# Substitutions in a minibinder against cytidine deaminase

Target, cytidine deaminase: MCNFSPQILVDAAKDAAVKAYAPYSRFRVGAALLASSGRIYAGANVENASYPCGICAERSAVARAVSEGERNFTAIALVAFEGDGEAKGVTPCGMCRQVLGEFASKDGMDVFTLSEGGAIKRYALDELLPHSFSINKKEGGGL

Starting binder: QKREVSKEEIEKLEKEYNVKILVHKYNGEPEYAVYDKKTEIYDINPKGGELTKKVFKKIKELQ

Computed backbone of the complex, before any changes:
């Protein structure tokens, strides 16, 4: 059970989405990633003219958090805007679900999105990616 | 029961410490996150980094 307001995480994700680089699709996504430390790391999508070279908001947030030394995350919020309006029903894509799974805490990870009604929708990451790909980690972590 | 720190009080703390403070009630209690504008990291942990500790200490004094 989460011990913080999901709205705080959603608000951080909204602030991040404003910073997205999405000149091609105009679809801006913000992510706010909560670490076990209590710190929240935000990220926004970064498009590329060659779409496979783009980086999703979730991976941007993970990259920032891991670069700051975090290794365990308990929740993420995703918010999207299409033009000036909020997009509803956004969830992580399959690739981003796998990236998040690498760093989920032992108690899992909550994913918060906005439903079509504008209310916060909660998923367990395990519900979205029940049989994630994994490889045994070496002792000493990511050195 | 802790009172919610007013918007005016929050704005003064934001200016004093060069932070953004998110506030939202959850389970009947106000919850806070401190955003350090220099690092661009939010923190919900009252025992977090030095800046976060200072800001949370001031919030607690105002409650």
């Amino acid at each position: 059970m989460c011990n913080f307001s999901p709205q705080i995480l959603v608000d951080a994700a909204k602030d991040a989405a404003v910073k997205a680089y999405a000149p091609y699709s105009r679809f801006r996504v913000g992510a706010a990633l909560l670490a076990s430390s209590g710190r929240i790391y935000a990220g926004a999508n970064v498009e590329n003219a060659s779409y496979p070279c783009g980086i999703c908001a979730e991976r941007s947030a993970v990259a920032r958090a891991v670069s700051e030394g975090e290794r365990n995350f308990t929740a993420i919020a995703l918010v999207a805007f299409e033009g000036d309006g909020e997009a509803k029903g956004v969830t992580p894509c399959g690739m981003c679900r796998q990236v998040l799974g690498e760093f989920a805490s032992k108690d899992g990870m909550d994913v918060f999105t906005l439903s079509e009604g504008g209310a916060i929708k909660r998923y367990a990451l395990d519900e979205l990616l029940p049989h994630s790909f994994s490889i045994n980690k070496k002792e000493g972590g990511g050195l | 029961q802790k009172r919610e720190v007013s918007k005016e009080e929050i704005e003064k703390l934001e200016k004093e410490y060069n932070v953004k403070i998110l506030v939202h009630k959850y389970n009947g209690e106000p919850e806070y996150a401190v955003y350090d504008k220099k690092t661009e990291i939010y923190d919900i942990n009252p025992k977090g980094g030095e800046l976060t500790k200072k800001v949370f200490k001031k919030i607690k004094e105002l409650q």

Every structure and binding outcome here was predicted from a computed model, not measured.

## Design 1: L22Y, E31I, E40G

Summary for L22Y, E31I and E40G: a large predicted setback, so the starting binder remained the parent sequence. Leu22 had rested against target Asp11, Glu31 had hydrogen-bonded to the backbone of target Ser5, and Glu40 had grazed target Lys19 and Arg64. Isoleucine cannot make that side-chain bond, but the variant had no reliable placement, leaving the cause open.

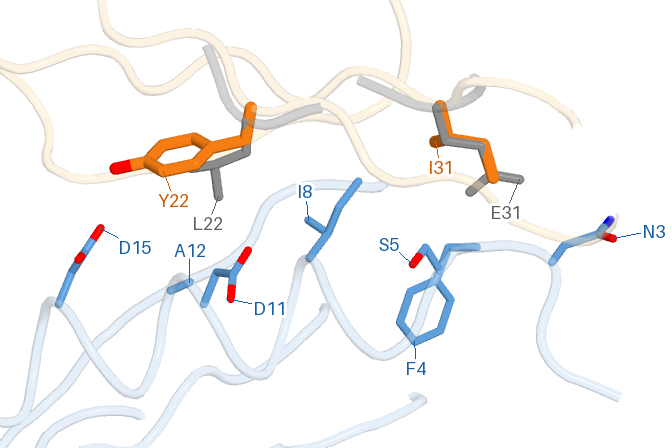
E31I and L22Y laid onto the earlier pose near target Phe4, Ser5 and Asp11, with old side chains gray, new ones orange and target residues blue. In every panel, a dashed line is a polar contact in that particular model; the description keeps to bonds found in a majority of the models.

## Design 2: G48A, T52A

The takeaway for G48A and T52A was that predicted binding deteriorated, and both were dropped. Neither loop residue Gly48 nor Thr52, in the second helix, had touched the target consistently. The binding mode became uncertain, which the contacts did not explain.

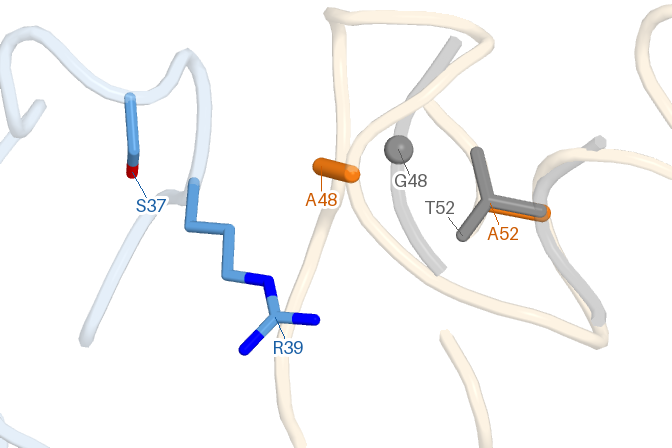
G48A and T52A with target Ser37 and Arg39.

## Design 3: E40S

The complex bearing E40S was predicted to be far looser than that of the parent sequence, which was retained. Glu40, on the third strand, had only brushed target Lys19 and Arg64. Serine removed a negative charge near these basic residues, but such slight contact hardly explained why the model could no longer settle on a pose.

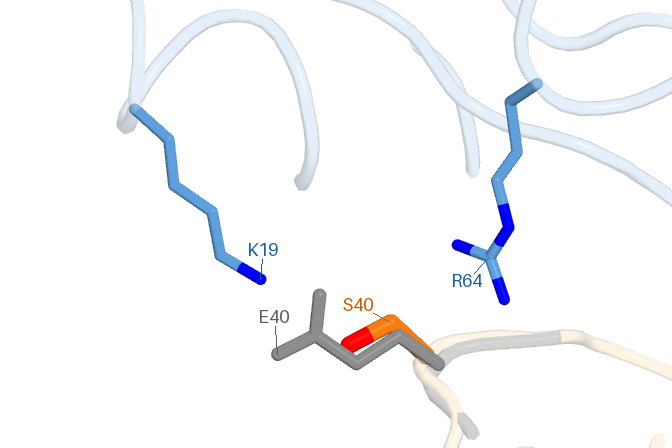
E40S with target Lys19 and Arg64.

## Design 4: Y26W, G48N

Introduced together, Y26W and G48N were a predicted improvement and entered the parent sequence. On the first strand, Trp26 kept tyrosine's packing against target Phe4, Ser5 and Pro6 and added a hydrogen bond to the Phe4 backbone. Asn48 reached where glycine had not, bonding to the backbone of target Ser37 and lying against Arg39, which also gained a salt bridge with binder Asp43. Either substitution, or both, could have supplied the gain.

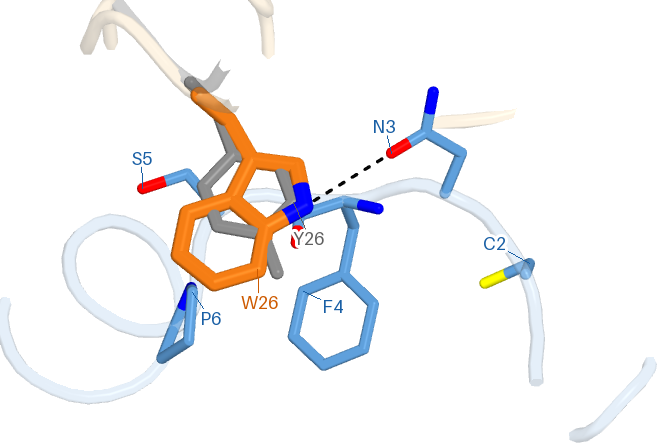
Y26W with target Phe4, Ser5 and Pro6.

## Design 5: Y42F

Within the binder, Y42F sharply decreased predicted affinity and was discarded. Tyr42, on the third strand, had nestled against target Ala12 and Ile40, paired backbones with Ile40 and hydrogen-bonded to Asp15. The variant could not be placed with confidence. Since phenylalanine lacks only the hydroxyl, the bond to Asp15 was probably important.

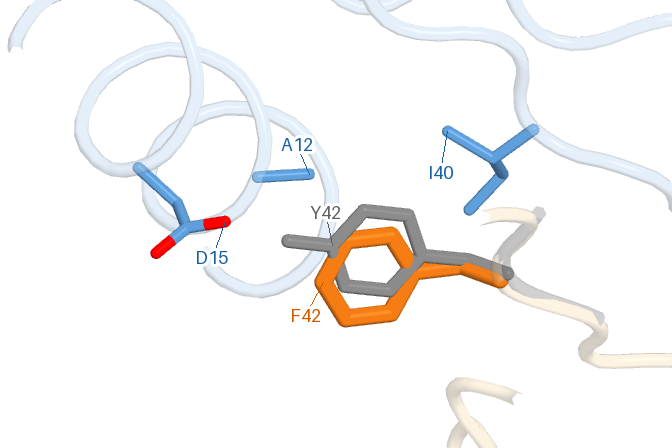
Y42F with target Ala12, Asp15 and Ile40.

## Design 6: E31Q

Summary for E31Q: a predicted improvement, carried into the parent sequence. On the second strand, Gln31 kept glutamate's packing against target Phe4 and its bond to the Ser5 backbone, though not its bond to the Phe4 backbone. Added contacts therefore did not explain the gain. A neutral amide may have been cheaper to bury beside an aromatic ring than a carboxylate.

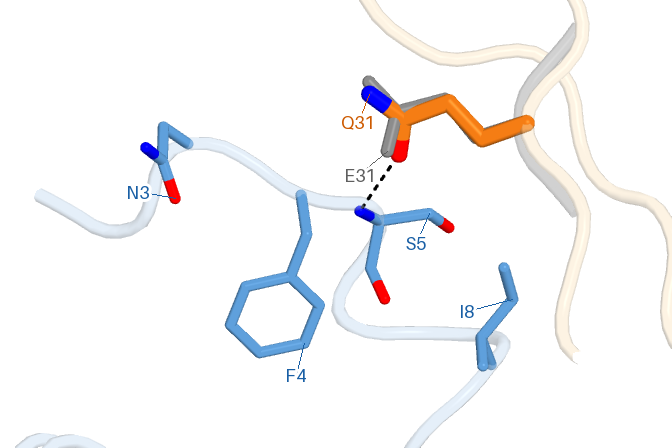
E31Q with target Asn3, Phe4, Ser5 and Ile8.

## Design 7: H24N, E40D, D43N

With H24N, E40D and D43N, predicted binding deteriorated, and none was kept. Asn24 still met target Gln7 and Ile8 but lacked histidine's hydrogen bond to Asp11. Asp40 preserved the salt bridge that Glu40 had by then formed with target Lys19. Neutral Asn43 gave up the bridge to target Arg39, and binder Ile41 lost touch with target Glu68. Losing charge pairing was one plausible cause among several.

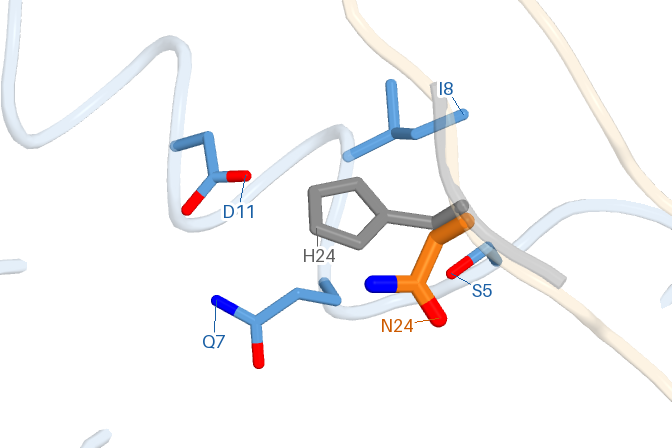
H24N with target Gln7, Ile8 and Asp11.

## Design 8: E8K, L13I, E40G, F56Y

The complex bearing E8K, L13I, E40G and F56Y was predicted to be about as tight as before, so the parent sequence stood. Helix positions 8, 13 and 56 stayed clear of the target. Gly40 forfeited the salt bridge to target Lys19, while binder Gln31 gained contact with target Ile8. The bridge thus seemed dispensable here, unless other changes offset its loss.

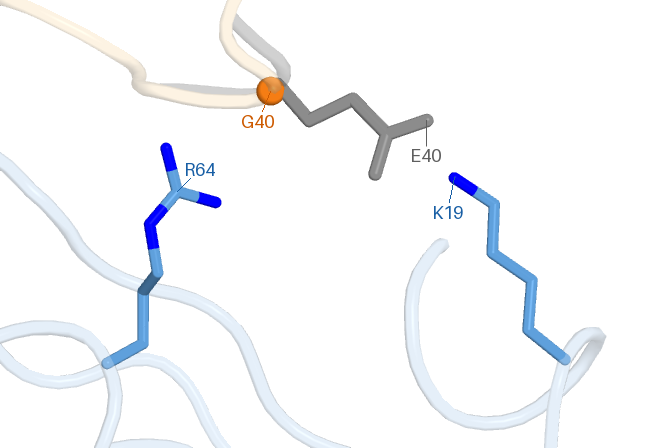
E40G with target Lys19 and Arg64.

## Design 9: L22W, Y32W, Y42F

Introduced together, L22W, Y32W and Y42F were a large predicted setback and were rejected. Trp22 shifted from leucine's contact with target Ile8 to Asp11, Ala12 and Asp15, while position 32 still only skimmed Ile8. Phe42 retained its packing and backbone pairing but lost the bond to target Asp15, and binder Gln31 lost its bond to target Ser5. This fitted a need for the Tyr42 hydroxyl, although the tryptophans may have contributed.

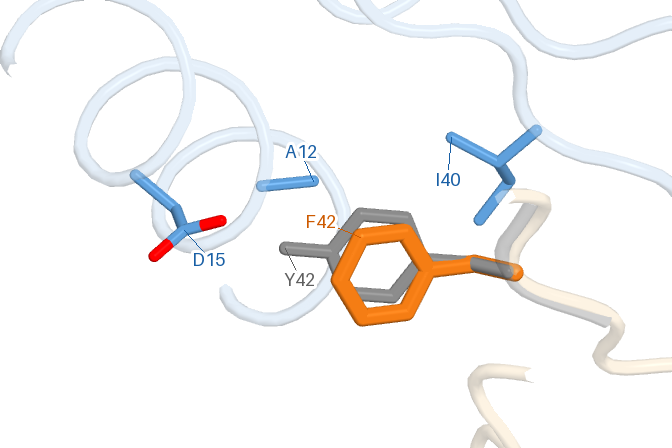
Y42F with target Ala12, Asp15 and Ile40.

## Design 10: I44M

Within the binder, I44M left predicted affinity essentially unchanged and was not adopted at this point. The loop residue kept its backbone bond to target Gly38 but traded packing against Phe4 and Gly38 for Ile8 and Ile40. Binder Asn48 gained a backbone bond to target Arg39. Flexible methionine apparently exchanged one hydrophobic fit for a comparable one.

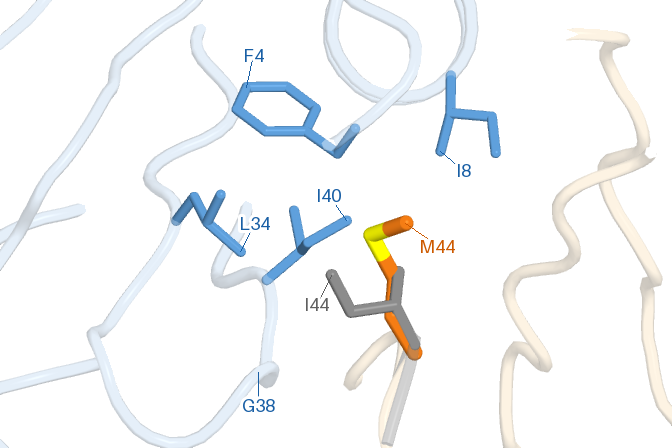
I44M with target Phe4, Ile8, Gly38 and Ile40.

## Design 11: K20R, W26F, Q31D, A33I

Summary for K20R, W26F, Q31D and A33I: a large predicted setback, with no dependable pose and nothing retained. Lys20 had formed a salt bridge with target Asp15, and Ala33 had sat just within reach of target Ile8. Phe26 lacked the ring NH available for bonding to the target backbone, and Asp31 put a shorter, charged group near target Phe4. Their effects could not be separated.

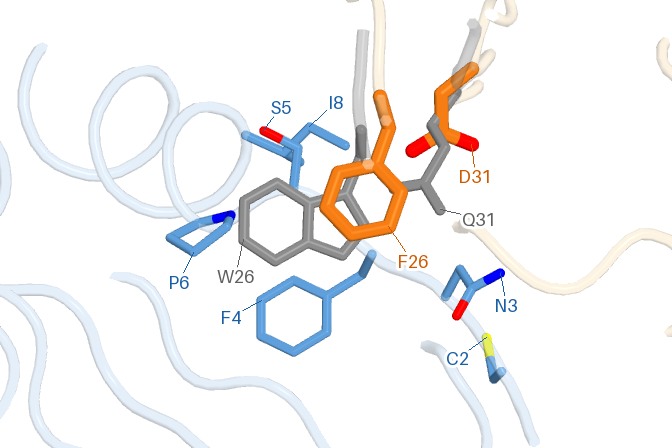
W26F and Q31D with target Phe4, Ser5 and Pro6.

## Design 12: K20H, A33Y, I44T, N45Q

The takeaway for K20H, A33Y, I44T and N45Q was that predicted binding deteriorated badly, and all were dropped. No convincing complex emerged. Mostly neutral histidine may have weakened the bridge to target Asp15, and tyrosine may have crowded target Ile8. Threonine offered target Phe4 less hydrophobic surface, while glutamine lengthened the residue that had bonded to the backbone of target Ser37.

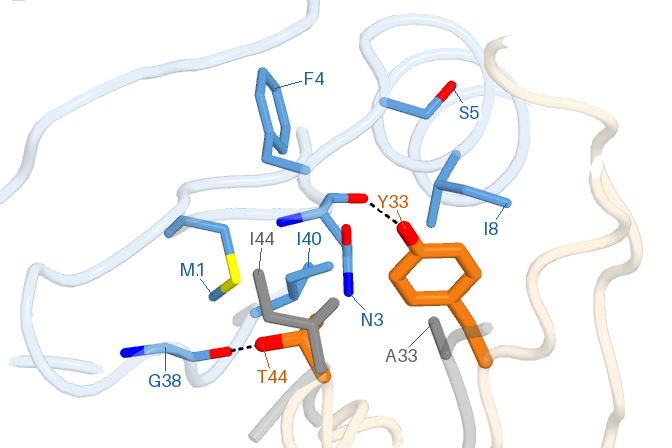
I44T and A33Y with target Phe4, Ile8, Gly38 and Ile40.

## Design 13: Y42E, G49A

The complex bearing Y42E and G49A was predicted to be far looser, leaving the parent sequence unchanged. Loop residue Gly49 had scarcely met target Arg39. Glu42 removed the ring that covered target Ala12 and Ile40 and would have brought a like charge toward Asp15. That made it the likelier cause, though the pose was too uncertain to tell.

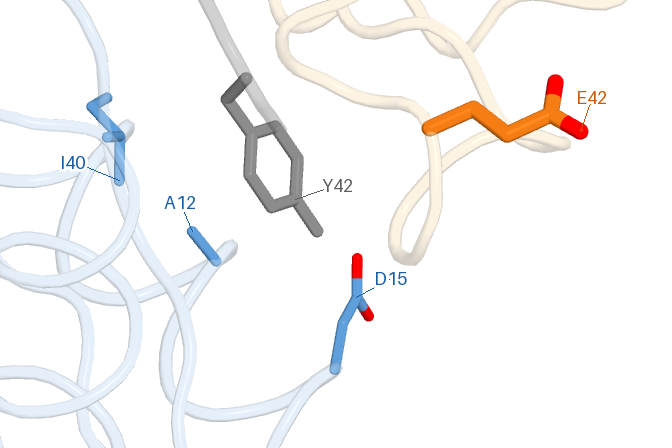
Y42E laid onto the earlier pose near target Ala12, Asp15 and Ile40.

## Design 14: H24S, I44M, G49S, K60R

Introduced together, H24S, I44M, G49S and K60R were a predicted improvement and joined the parent sequence. Ser24 gave up histidine's contacts with target Gln7 and Asp11, stayed against Ile8 and hydrogen-bonded to Ser5. Met44 again reached target Ile8 and Ile40, and binder Asn48 again bonded to target Arg39. Ser49 and Arg60 made no lasting contact. Because I44M alone had been neutral, the gain presumably required at least one of the others.

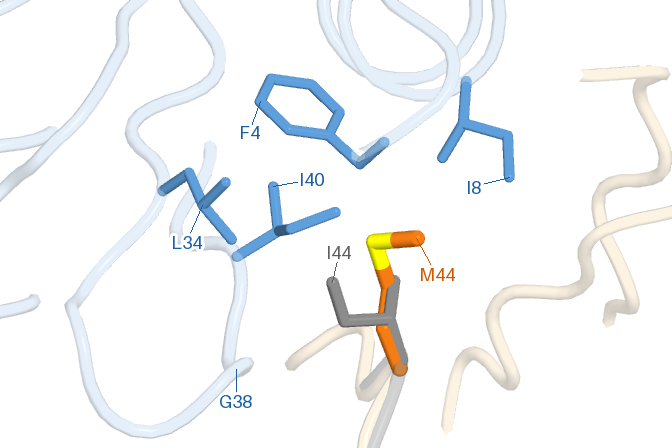
I44M with target Phe4, Ile8, Gly38 and Ile40.

## Design 15: S24F, I41Y, N45Q

Within the binder, S24F, I41Y and N45Q greatly decreased predicted affinity and were discarded. Phenylalanine could not reproduce serine's bond to target Ser5. Ile41, on the third strand, had fitted among target Arg39, Tyr41, Arg64 and Glu68, where tyrosine may have been too bulky. Gln45 may have overshot target Ser37. Without a trustworthy pose, these remained conjectures.

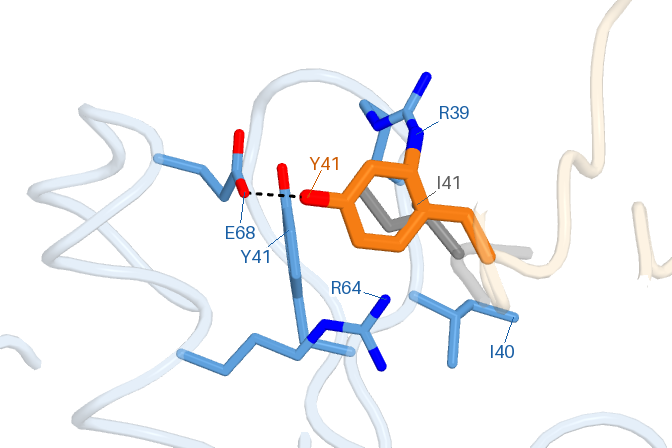
I41Y with target Arg39, Tyr41, Arg64 and Glu68.

## Design 16: E8K, L13I, K57E

Summary for E8K, L13I and K57E: a predicted improvement, carried into the parent sequence. These helix positions had no persistent target contact before or after, so the interface offered no explanation. An effect on the binder's own fold or charge distribution was possible.

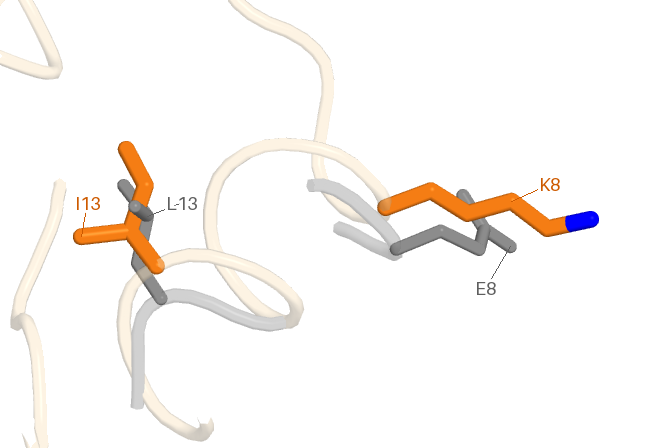
E8K and L13I, with no target residue close enough to be drawn.

## Design 17: S24R, A33K, I41Q, Y42G

With S24R, A33K, I41Q and Y42G, predicted binding deteriorated severely, and none was kept. The model found no credible arrangement. Long, charged side chains replaced small ones near target Ile8, and glutamine made position 41 polar. Glycine removed both the ring against target Ile40 and the hydroxyl bonded to Asp15. Any of these could have been damaging.

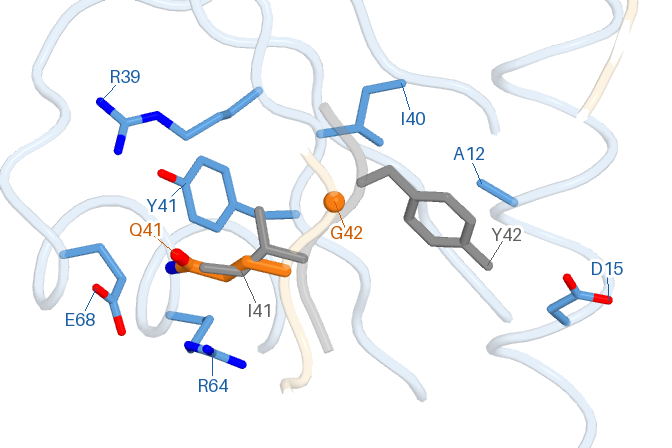
I41Q and Y42G laid onto the earlier pose near target Asp15, Ile40, Tyr41 and Arg64.

## Design 18: Q31W, Y32M, M44Y, N45E

The complex bearing Q31W, Y32M, M44Y and N45E was predicted to be far looser, and the parent sequence was retained. Gln31 had bonded to the backbone of target Asn3 and Ser5, Met44 had lain against target Phe4, Ile8 and Ile40, and Tyr32 had been peripheral. Large rings at 31 and 44 may have crowded this patch, and Glu45 lacked the amide for bonding to target Ser37. The pose was unresolved, so no single cause emerged.

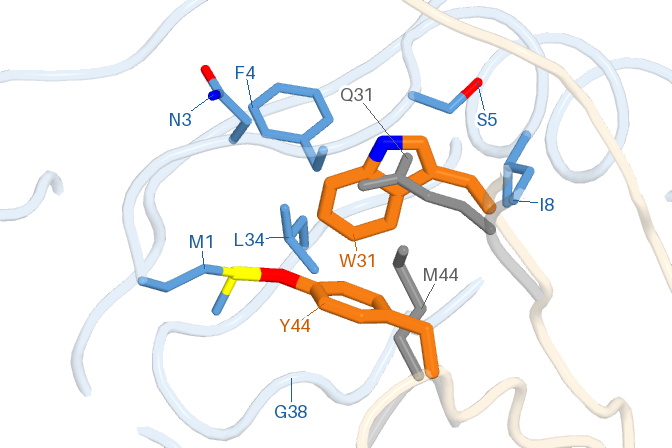
M44Y and Q31W with target Asn3, Phe4, Ser5 and Ile8.

## The final sequence and what the predictions favored

Design 16 was the best overall, with a confidently modelled interface and far better predicted binding than the start. It carried E8K, L13I, H24S, Y26W, E31Q, I44M, G48N, G49S, K57E and K60R.

Final binder: QKREVSKKEIEKIEKEYNVKILVSKWNGEPQYAVYDKKTEIYDMNPKNSELTKKVFEKIRELQ

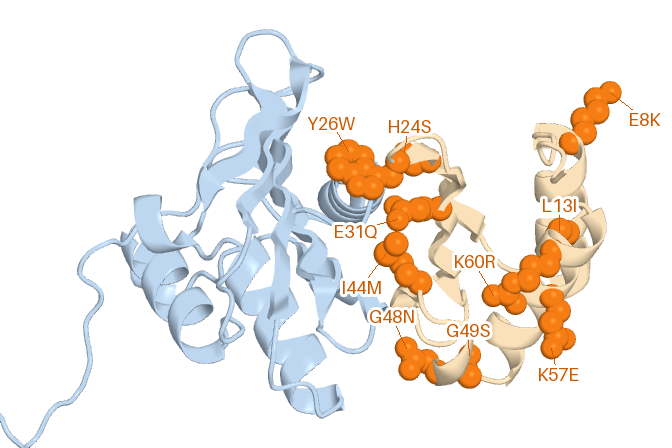
The final complex, with the target pale blue, the binder pale orange and side chains that differ from the start as orange spheres.

The predictions favored a binder that paired backbones with target Gly38 and Ile40 and placed a tyrosine at position 42, its ring against target Ala12 and Ile40 and its hydroxyl at Asp15. Near the target's N-terminus, they favored neutral Gln31 for backbone hydrogen bonds and, within combined substitutions, a broad Trp26 and a small, polar Ser24.

Medium-sized aliphatic residues suited binder positions 22, 41 and 44, with isoleucine and methionine comparable at 44. Around them, binder Lys20 paired with target Asp15, while Asn45 and Asn48 bonded to the backbone of target Ser37.

The clearest thing to avoid was losing the Tyr42 hydroxyl. Serine at 40 also fared badly, although glycine there was tolerated in one combination. The predictions further disfavored enlarging Ala33, replacing Asn45 or putting aromatic rings at 22, 24, 31, 41 or 44, but those warnings rested only on designs with several substitutions.